# Editing a minibinder against a plasmid mobilization protein

A lone tyrosine marked one end of the binding site on the target, a plasmid mobilization protein from Bacteroidota. Its ring sat near the turn between two helices, from which a strip of leucine, valine and methionine side chains ran between polar and acidic borders. The effects on binding described here were predicted, as were the structures, and none was measured.

Target sequence: MMEEISKSKAGGRPVKIDKLSKRVRVRMSEKDMIQCRKKAQQANLSLPEYIRVIVVKGKVSNIFSAEEQQHKIQLIGMANNLNQLTKEAHTYGLVSVEHDLKESLRNVREILDRYKL

Starting sequence of the 92-residue minibinder: SDDDDEESAAKIAAVKKEIRDFLKSLGGEENKDIKAFLRKLLKVKSKKEAKKILAAFVRKLRGGLSNIDQAINILYALKLAFRLIRAFKPDQ

Modelled complex:
Amino acid sequence: MMEEISKSKAGGRPVKIDKLSKRVRVRMSEKDMIQCRKKAQQANLSLPEYIRVIVVKGKVSNIFSAEEQQHKIQLIGMANNLNQLTKEAHTYGLVSVEHDLKESLRNVREILDRYKL
Amino acid sequence: SDDDDEESAAKIAAVKKEIRDFLKSLGGEENKDIKAFLRKLLKVKSKKEAKKILAAFVRKLRGGLSNIDQAINILYALKLAFRLIRAFKPDQ
Repeated sequence: MMEEISKSKAGGRPVKIDKLSKRVRVRMSEKDMIQCRKKAQQANLSLPEYIRVIVVKGKVSNIFSAEEQQHKIQLIGMANNLNQLTKEAHTYGLVSVEHDLKESLRNVREILDRYKL
Repeated sequence: SDDDDEESAAKIAAVKKEIRDFLKSLGGEENKDIKAFLRKLLKVKSKKEAKKILAAFVRKLRGGLSNIDQAINILYALKLAFRLIRAFKPDQ
């Protein structure tokens, strides 16, 4: 029987009914570990607290097939290309083109957000 | 300068050849607007004309990048259009 467990530091603190008594080991690449540490720091959480919050409150709803992952990669490339074309439109004083390309870039980035885990 | 004129003409011809090759590779009803755009670019004789055609096409694309395969074709067409504009001499 598994219980949710509150964090406990030392024997002087009140113990809540949800004790943190279970452990799971997960292997991560060095790149992923660096990113996790950075995100935890940005959230003002310890790494263990950050991982627990994300895992408990999150859902695994964005596992992508190989085809979907390839589409994500293509969308990233399109966003980069749109950004370069927008800068070029600015250079040539094509104000309406620059504006419209920025809107297209925003739309591509919104689609990319749907592929985040 | 005459050297600039020759260099510009060669660059324009090279880009237009790429536009013709891309046009031949495009099929399907979904690419008809891209094909019309490319055909207009083949006819341009000035940087100003190329800019006008580009602006009209980009305006028409608003909301049209939902299909990834079509978006790849659109982005390549835009790249060719900017290369064509760049190939004309740097007069305004």

The binder met the target through its third and fourth helices and the loop joining them. Each mutant was made from the best design so far, called the baseline, and compared with it.

## F82L

The edit F82L, in the binder's fourth helix, weakened predicted binding. Phe82 had lain against Leu85, Glu88, Ala89 and Leu101 of the target, whereas leucine reached only Leu85. Contacts with target Tyr92 also shifted, from binder Lys51 and Ile85 to Arg86. The smaller side chain probably could not fill the space spanned by the ring, and the edit was dropped.

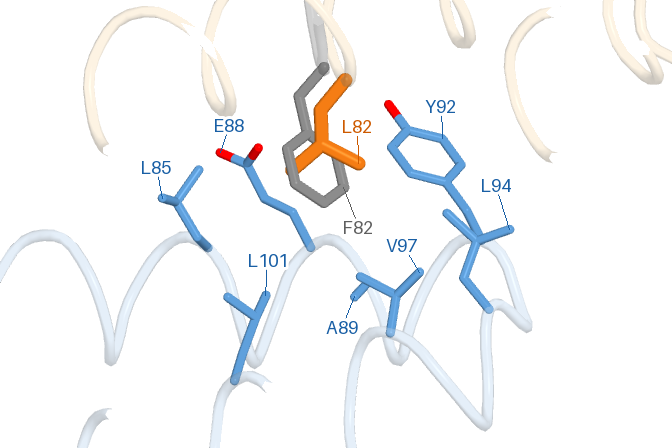
F82L among target Leu85, Glu88, Ala89 and Leu101, with the old side chain in gray, the new one in orange and target residues in blue. Each close-up shows one of several predicted models, with close polar atoms joined by dashes; the text follows the consensus of the predictions, so the two can differ.

## F82I

With F82I, predicted binding was far weaker, and the baseline stood. The mutant could not be placed reliably on the target, so its contacts were unknown. Isoleucine is smaller than phenylalanine and branches close to the backbone, which may have made it a poor substitute for a flat ring reaching across to target Leu101.

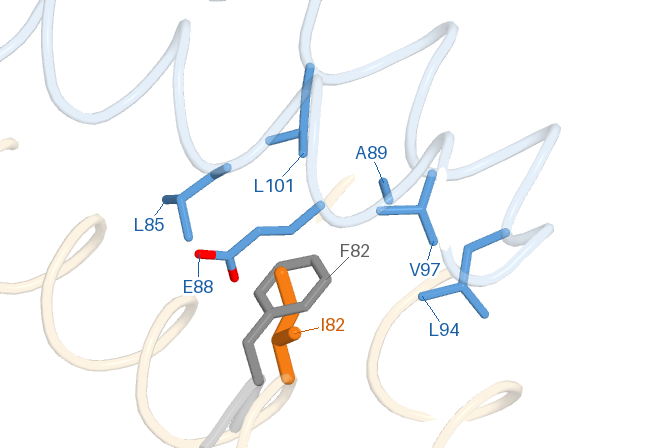
F82I near target Leu85, Glu88, Ala89 and Leu101.

## L54W and L75W

Together, L54W and L75W made predicted binding much weaker, and neither was kept. Binder Leu54, in the third helix, had only grazed target Leu94 and Val97, while Leu75, in the fourth, had rested on target Met78 and Leu82. No dependable arrangement of the complex emerged. The bulky tryptophans may have crowded the interface, although their effects could not be separated.

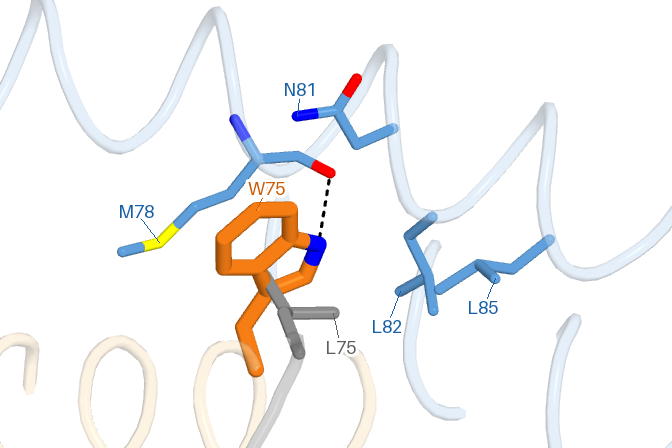
L75W beside target Met78, Asn81, Leu82 and Leu85.

## R86N

Predicted binding weakened with R86N, near the end of the fourth helix. Binder Arg86 had formed a salt bridge with target Glu88. The shorter, neutral asparagine instead lay against target Tyr92 and hydrogen-bonded to it, while binder Lys51 lost touch with that ring. The new bond apparently did not make up for the charge pair, and arginine stayed.

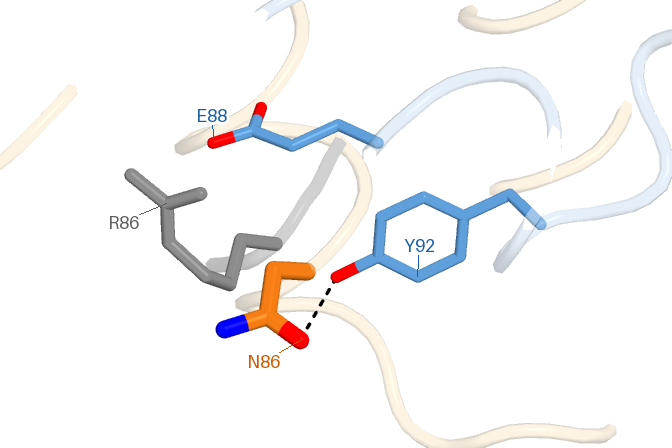
R86N with target Glu88 and Tyr92.

## L54Y and F82Y

The mutant carrying L54Y and F82Y had far weaker predicted binding and was set aside. Its placement was too uncertain to show what replaced the light contacts of binder Leu54 or the broad ones of Phe82. A hydroxyl at position 82 could have been costly to bury against target leucines, but added bulk at position 54 was also a possible cause.

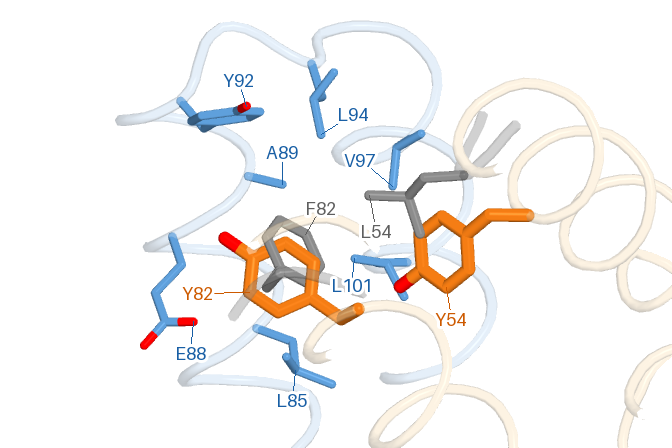
F82Y and L54Y among target Leu85, Tyr92, Leu94, Val97 and Leu101.

## I72Q and L75I

Together, I72Q and L75I strengthened predicted binding, and both fourth-helix edits entered the baseline. Binder Gln72 only brushed target Gln74, as isoleucine had. At position 75, isoleucine kept the contact with target Met78 and exchanged Leu82 for Asn81. Glutamine may have suited the polar border, or isoleucine may have fitted better, but these small contact changes did not clearly explain the gain.

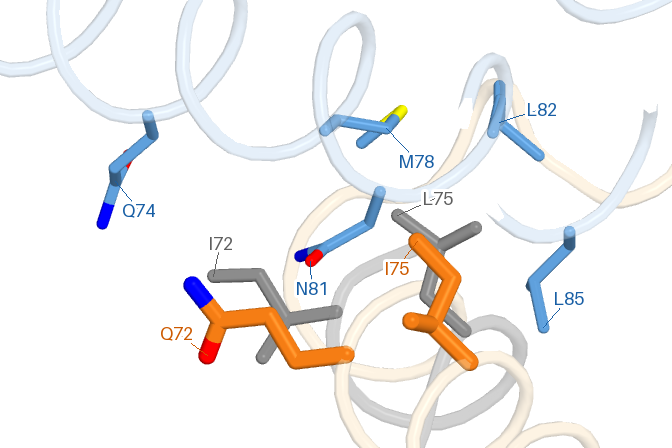
L75I and I72Q opposite target Gln74, Met78, Asn81 and Leu82.

## V58T and F82T

Predicted binding was much weaker after V58T and F82T, so both were discarded. Binder Val58, in the third helix, had touched target Val97, Asp100 and Leu101; threonine kept only Asp100, to which it hydrogen-bonded. Thr82 likewise traded the ring's packing for a hydrogen bond to target Glu88, and binder Arg59 lost its salt bridge to Asp100. Polar bonds at the borders seemed a poor exchange for covering the hydrophobic strip.

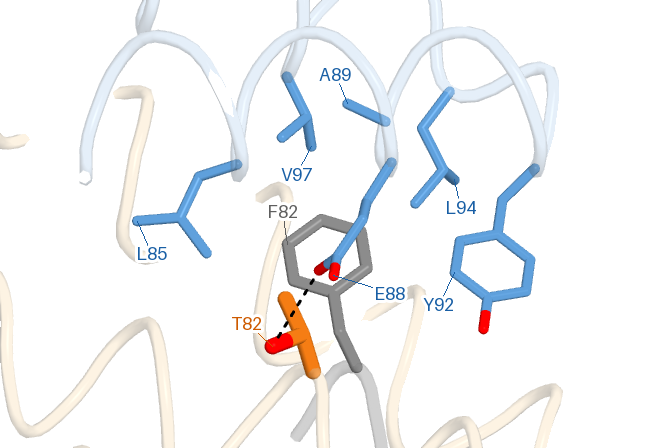
F82T near target Leu85, Glu88, Ala89 and Tyr92.

## I68L and I75R

Combining I68L with I75R greatly weakened predicted binding, leaving the baseline unchanged. At the start of the fourth helix, residue 68 moved from target His71 and Gln74 to Leu75 and Met78. Binder Arg75 hydrogen-bonded to target Asn81 but left Met78, while binder Lys79 lost its bond to Asn81 and Arg86 its salt bridge to Glu88. A charge facing the nonpolar strip was a plausible cause, though it was not tested alone.

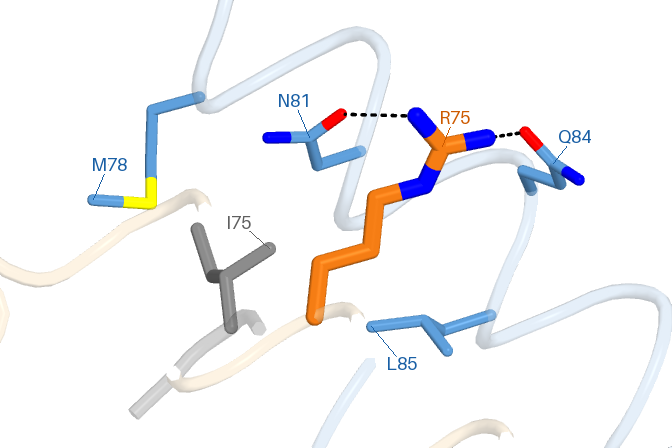
I75R beside target Met78, Asn81, Gln84 and Leu85.

## A71G

The edit A71G gave stronger predicted binding and was carried forward. Binder Ala71, in the fourth helix, had pressed against target Met78. Glycine scarcely reached that residue, but the neighbouring Gln72 now settled against it. Removing the methyl group may have let the helix sit more comfortably over the methionine, despite glycine's usual cost to helix stability.

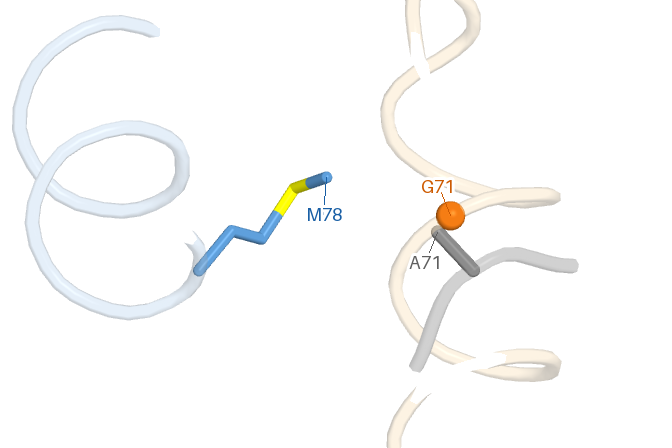
A71G next to target Met78.

## I68G

Predicted binding was essentially unchanged by I68G, which was not adopted. Binder Ile68 had covered target His71, Gln74 and Leu75, whereas glycine only skimmed Gln74. Nearby contacts may have compensated: binder Asn67 met target Leu75, and the backbone of Gly63 hydrogen-bonded to target Ser104.

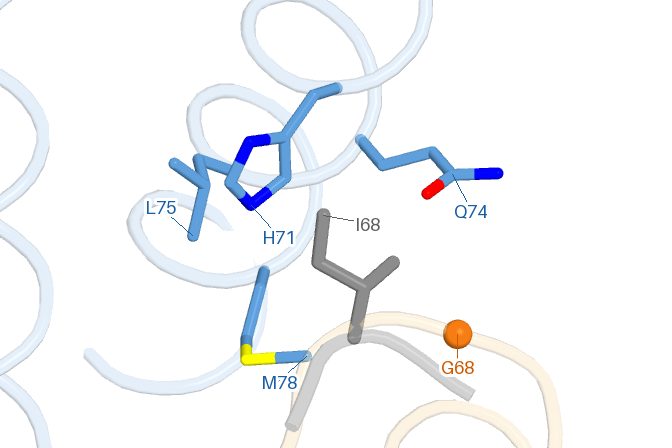
I68G with target His71, Gln74, Leu75 and Met78.

## R62K and L65F

The loop edits R62K and L65F made predicted binding stronger, and this mutant became the baseline. Binder Arg62 had leaned on target Asp100, while lysine found no lasting partner. Leu65 had touched target Leu82 and Ser104; phenylalanine reached Met78, Leu82 and Val108. Farther along, binder Phe82 gained contact with target Tyr92. Fuller coverage of the hydrophobic strip by the new ring offered a reasonable explanation, but neither edit was examined separately.

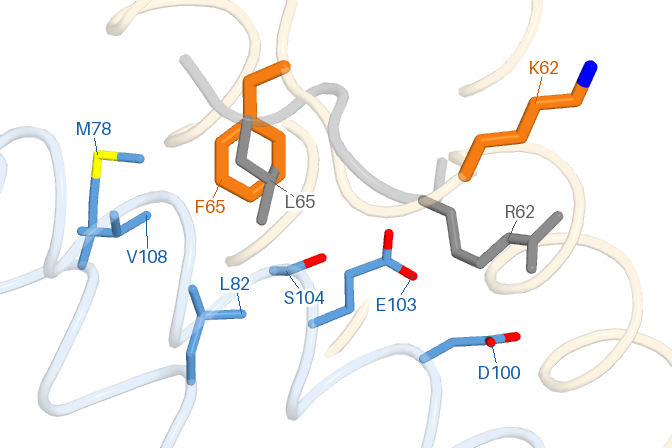
L65F and R62K among target Met78, Leu82, Asp100, Ser104 and Val108.

## L78V and R86K

With L78V and R86K in the fourth helix, predicted binding stayed about the same, and the baseline was retained. Valine still touched target Leu85, which binder Lys79 now also reached. Lys86 preserved both the salt bridge to target Glu88 and the contact with Tyr92. Set beside R86N, this suggested that position 86 needed a long, positive side chain but not specifically arginine.

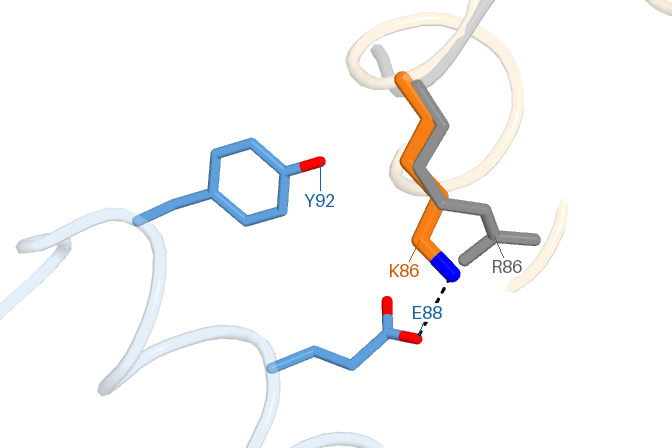
R86K with target Glu88 and Tyr92.

## I68Q

The I68Q mutant showed weaker predicted binding and was dropped. Glutamine hydrogen-bonded to target Gln74 but gave up isoleucine's contacts with His71 and Leu75. In the binder's loop, Phe65 lost target Val108 and Gly63 lost its backbone bond to Asn107. Since glycine had been tolerated here on an earlier baseline, the cost may have come from a polar side chain disturbing its neighbours more than from the missing isoleucine.

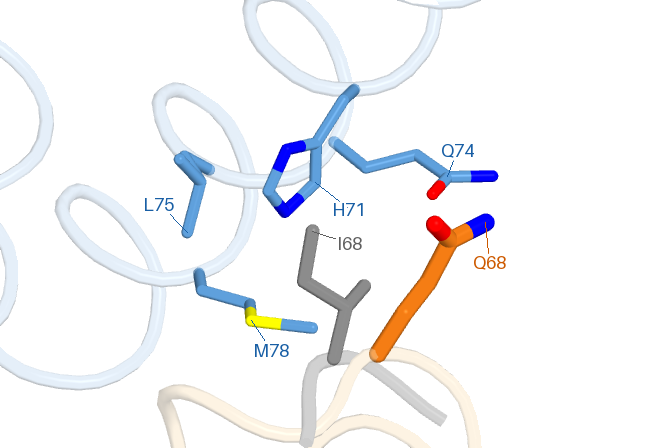
I68Q opposite target His71, Gln74, Leu75 and Met78.

## D3E and R59H

The pair D3E and R59H made no appreciable difference to predicted binding and was not kept. Position 3, in the binder's first helix, had no persistent target contact with either side chain. His59, in the third helix, hardly reached target Asp100, with which arginine had formed a salt bridge. That bridge therefore appeared dispensable, perhaps because water competes well for charges at an interface's edge.

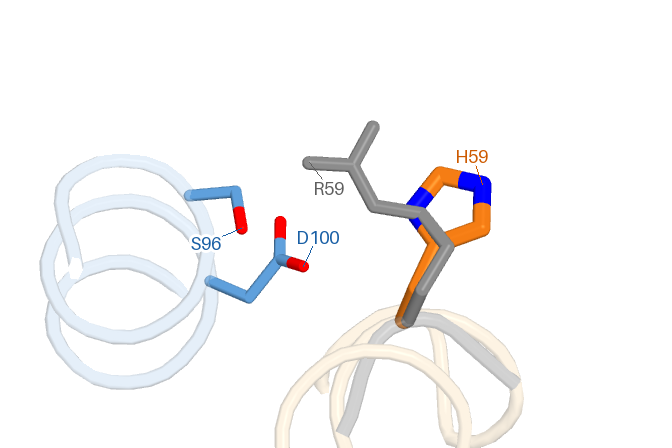
R59H near target Ser96 and Asp100.

## L54M and L78F

Weaker predicted binding followed L54M and L78F, and both leucines stayed. Binder Met54 made firmer contact with target Leu94 and Val97, and Phe78 reached target Leu101 as well as Leu85. However, binder Val58 lost Leu101, Arg59 lost its salt bridge, and Gly63 lost its bond to target Asn107. The new side chains may have won their contacts by displacing others.

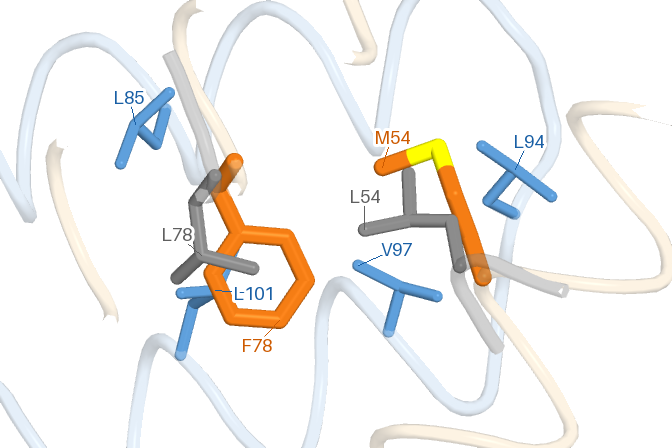
L78F and L54M among target Leu85, Leu94, Val97 and Leu101.

## K51G and I85D

Predicted binding became far weaker with K51G and I85D, which were discarded. Binder Lys51, in the third helix, had lain along target Tyr92 and Leu94, and Ile85, in the fourth, had also touched Tyr92. Neither replacement held a target contact, and binder Arg86 lost its salt bridge to Glu88. Lost packing around the tyrosine, a more flexible helix and a negative charge near Glu88 could each have contributed.

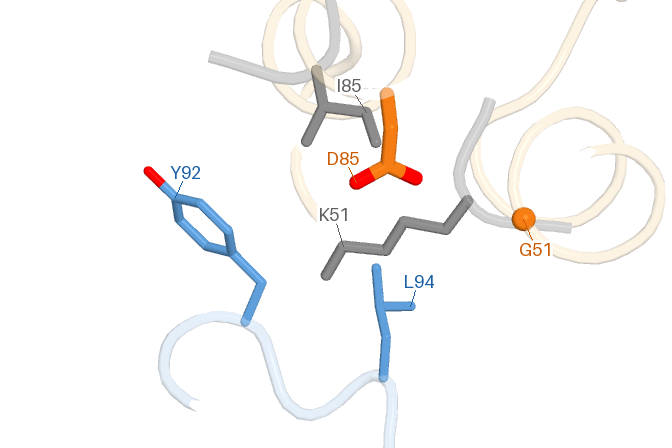
K51G and I85D beside target Tyr92 and Leu94.

## L78Q

The edit L78Q left predicted binding much as it was, so the baseline did not change. Leucine had rested on target Leu85, while glutamine only skirted Leu82, Leu85 and Leu101. Binder Lys62 gained a salt bridge to target Asp100 and took over the backbone bond to Asn107 from Gly63. Either the packing at position 78 mattered little or the loop made up for it.

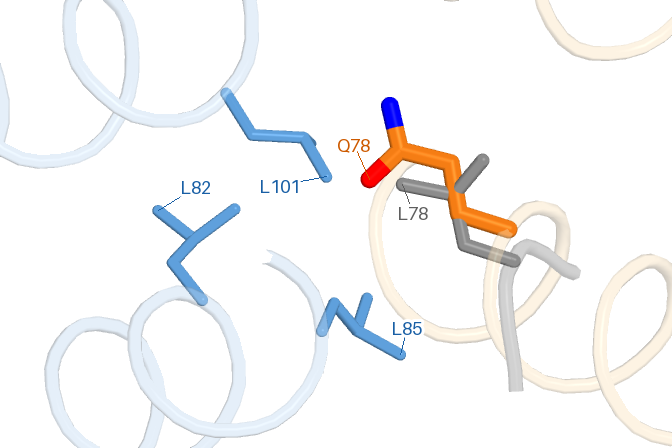
L78Q facing target Leu82, Leu85 and Leu101.

## Q72I and L78R

Together, Q72I and L78R gave much weaker predicted binding, and neither was retained. Binder Ile72 touched target Gln74 and Met78 just as glutamine had, whereas residue 78 moved from target Leu85 to Leu101. Binder Lys51 and Phe82 both lost target Tyr92, and Phe65 lost Val108. A long, charged side chain among leucines may have unsettled the interface, although a cost from reversing the earlier edit at position 72 could not be excluded.

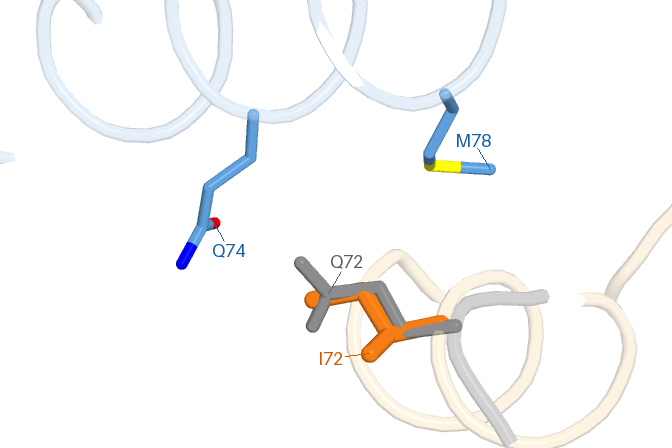
Q72I with target Gln74 and Met78.

## The resulting design

The best design carried R62K, L65F, A71G, I72Q and L75I. Its predicted binding was far stronger than that of the starting design, and its interface was modelled with confidence.

Final sequence: SDDDDEESAAKIAAVKKEIRDFLKSLGGEENKDIKAFLRKLLKVKSKKEAKKILAAFVRKLKGGFSNIDQGQNIIYALKLAFRLIRAFKPDQ

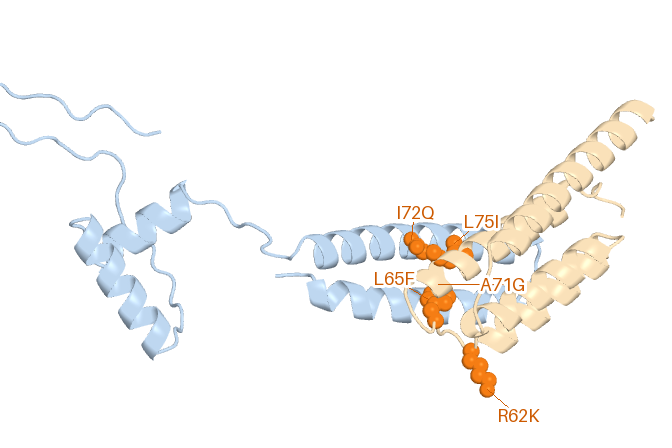
The whole final complex, with the target in pale blue, the binder in pale orange and the side chains that differ from the start as orange spheres.

## What the target wanted from a binder

The predictions favored close nonpolar coverage of the strip between the target's helices. At the tyrosine end, this meant phenylalanine at binder position 82, over target Leu85 and Ala89; every mutant that replaced it fared worse. Around it, the favored design kept binder Lys51 and Ile85 against target Tyr92, Val58 against Val97 and Leu101, and a positive side chain at position 86 for Glu88. Around target Met78, the predictions favored glycine at binder position 71, along with Phe65, Gln72 and Ile75, although these last three, like Lys62, arrived in paired edits.

Other binder positions were more forgiving: 59 accepted histidine, 68 accepted glycine though not glutamine, and 78 accepted valine or glutamine. Largely on the evidence of paired edits, the predictions disfavored large aromatic side chains at positions 54, 75 and 78, arginine at 75 or 78, and aspartate at 85. They also repeatedly disfavored giving up established nonpolar packing for a new side-chain hydrogen bond at the border of the site.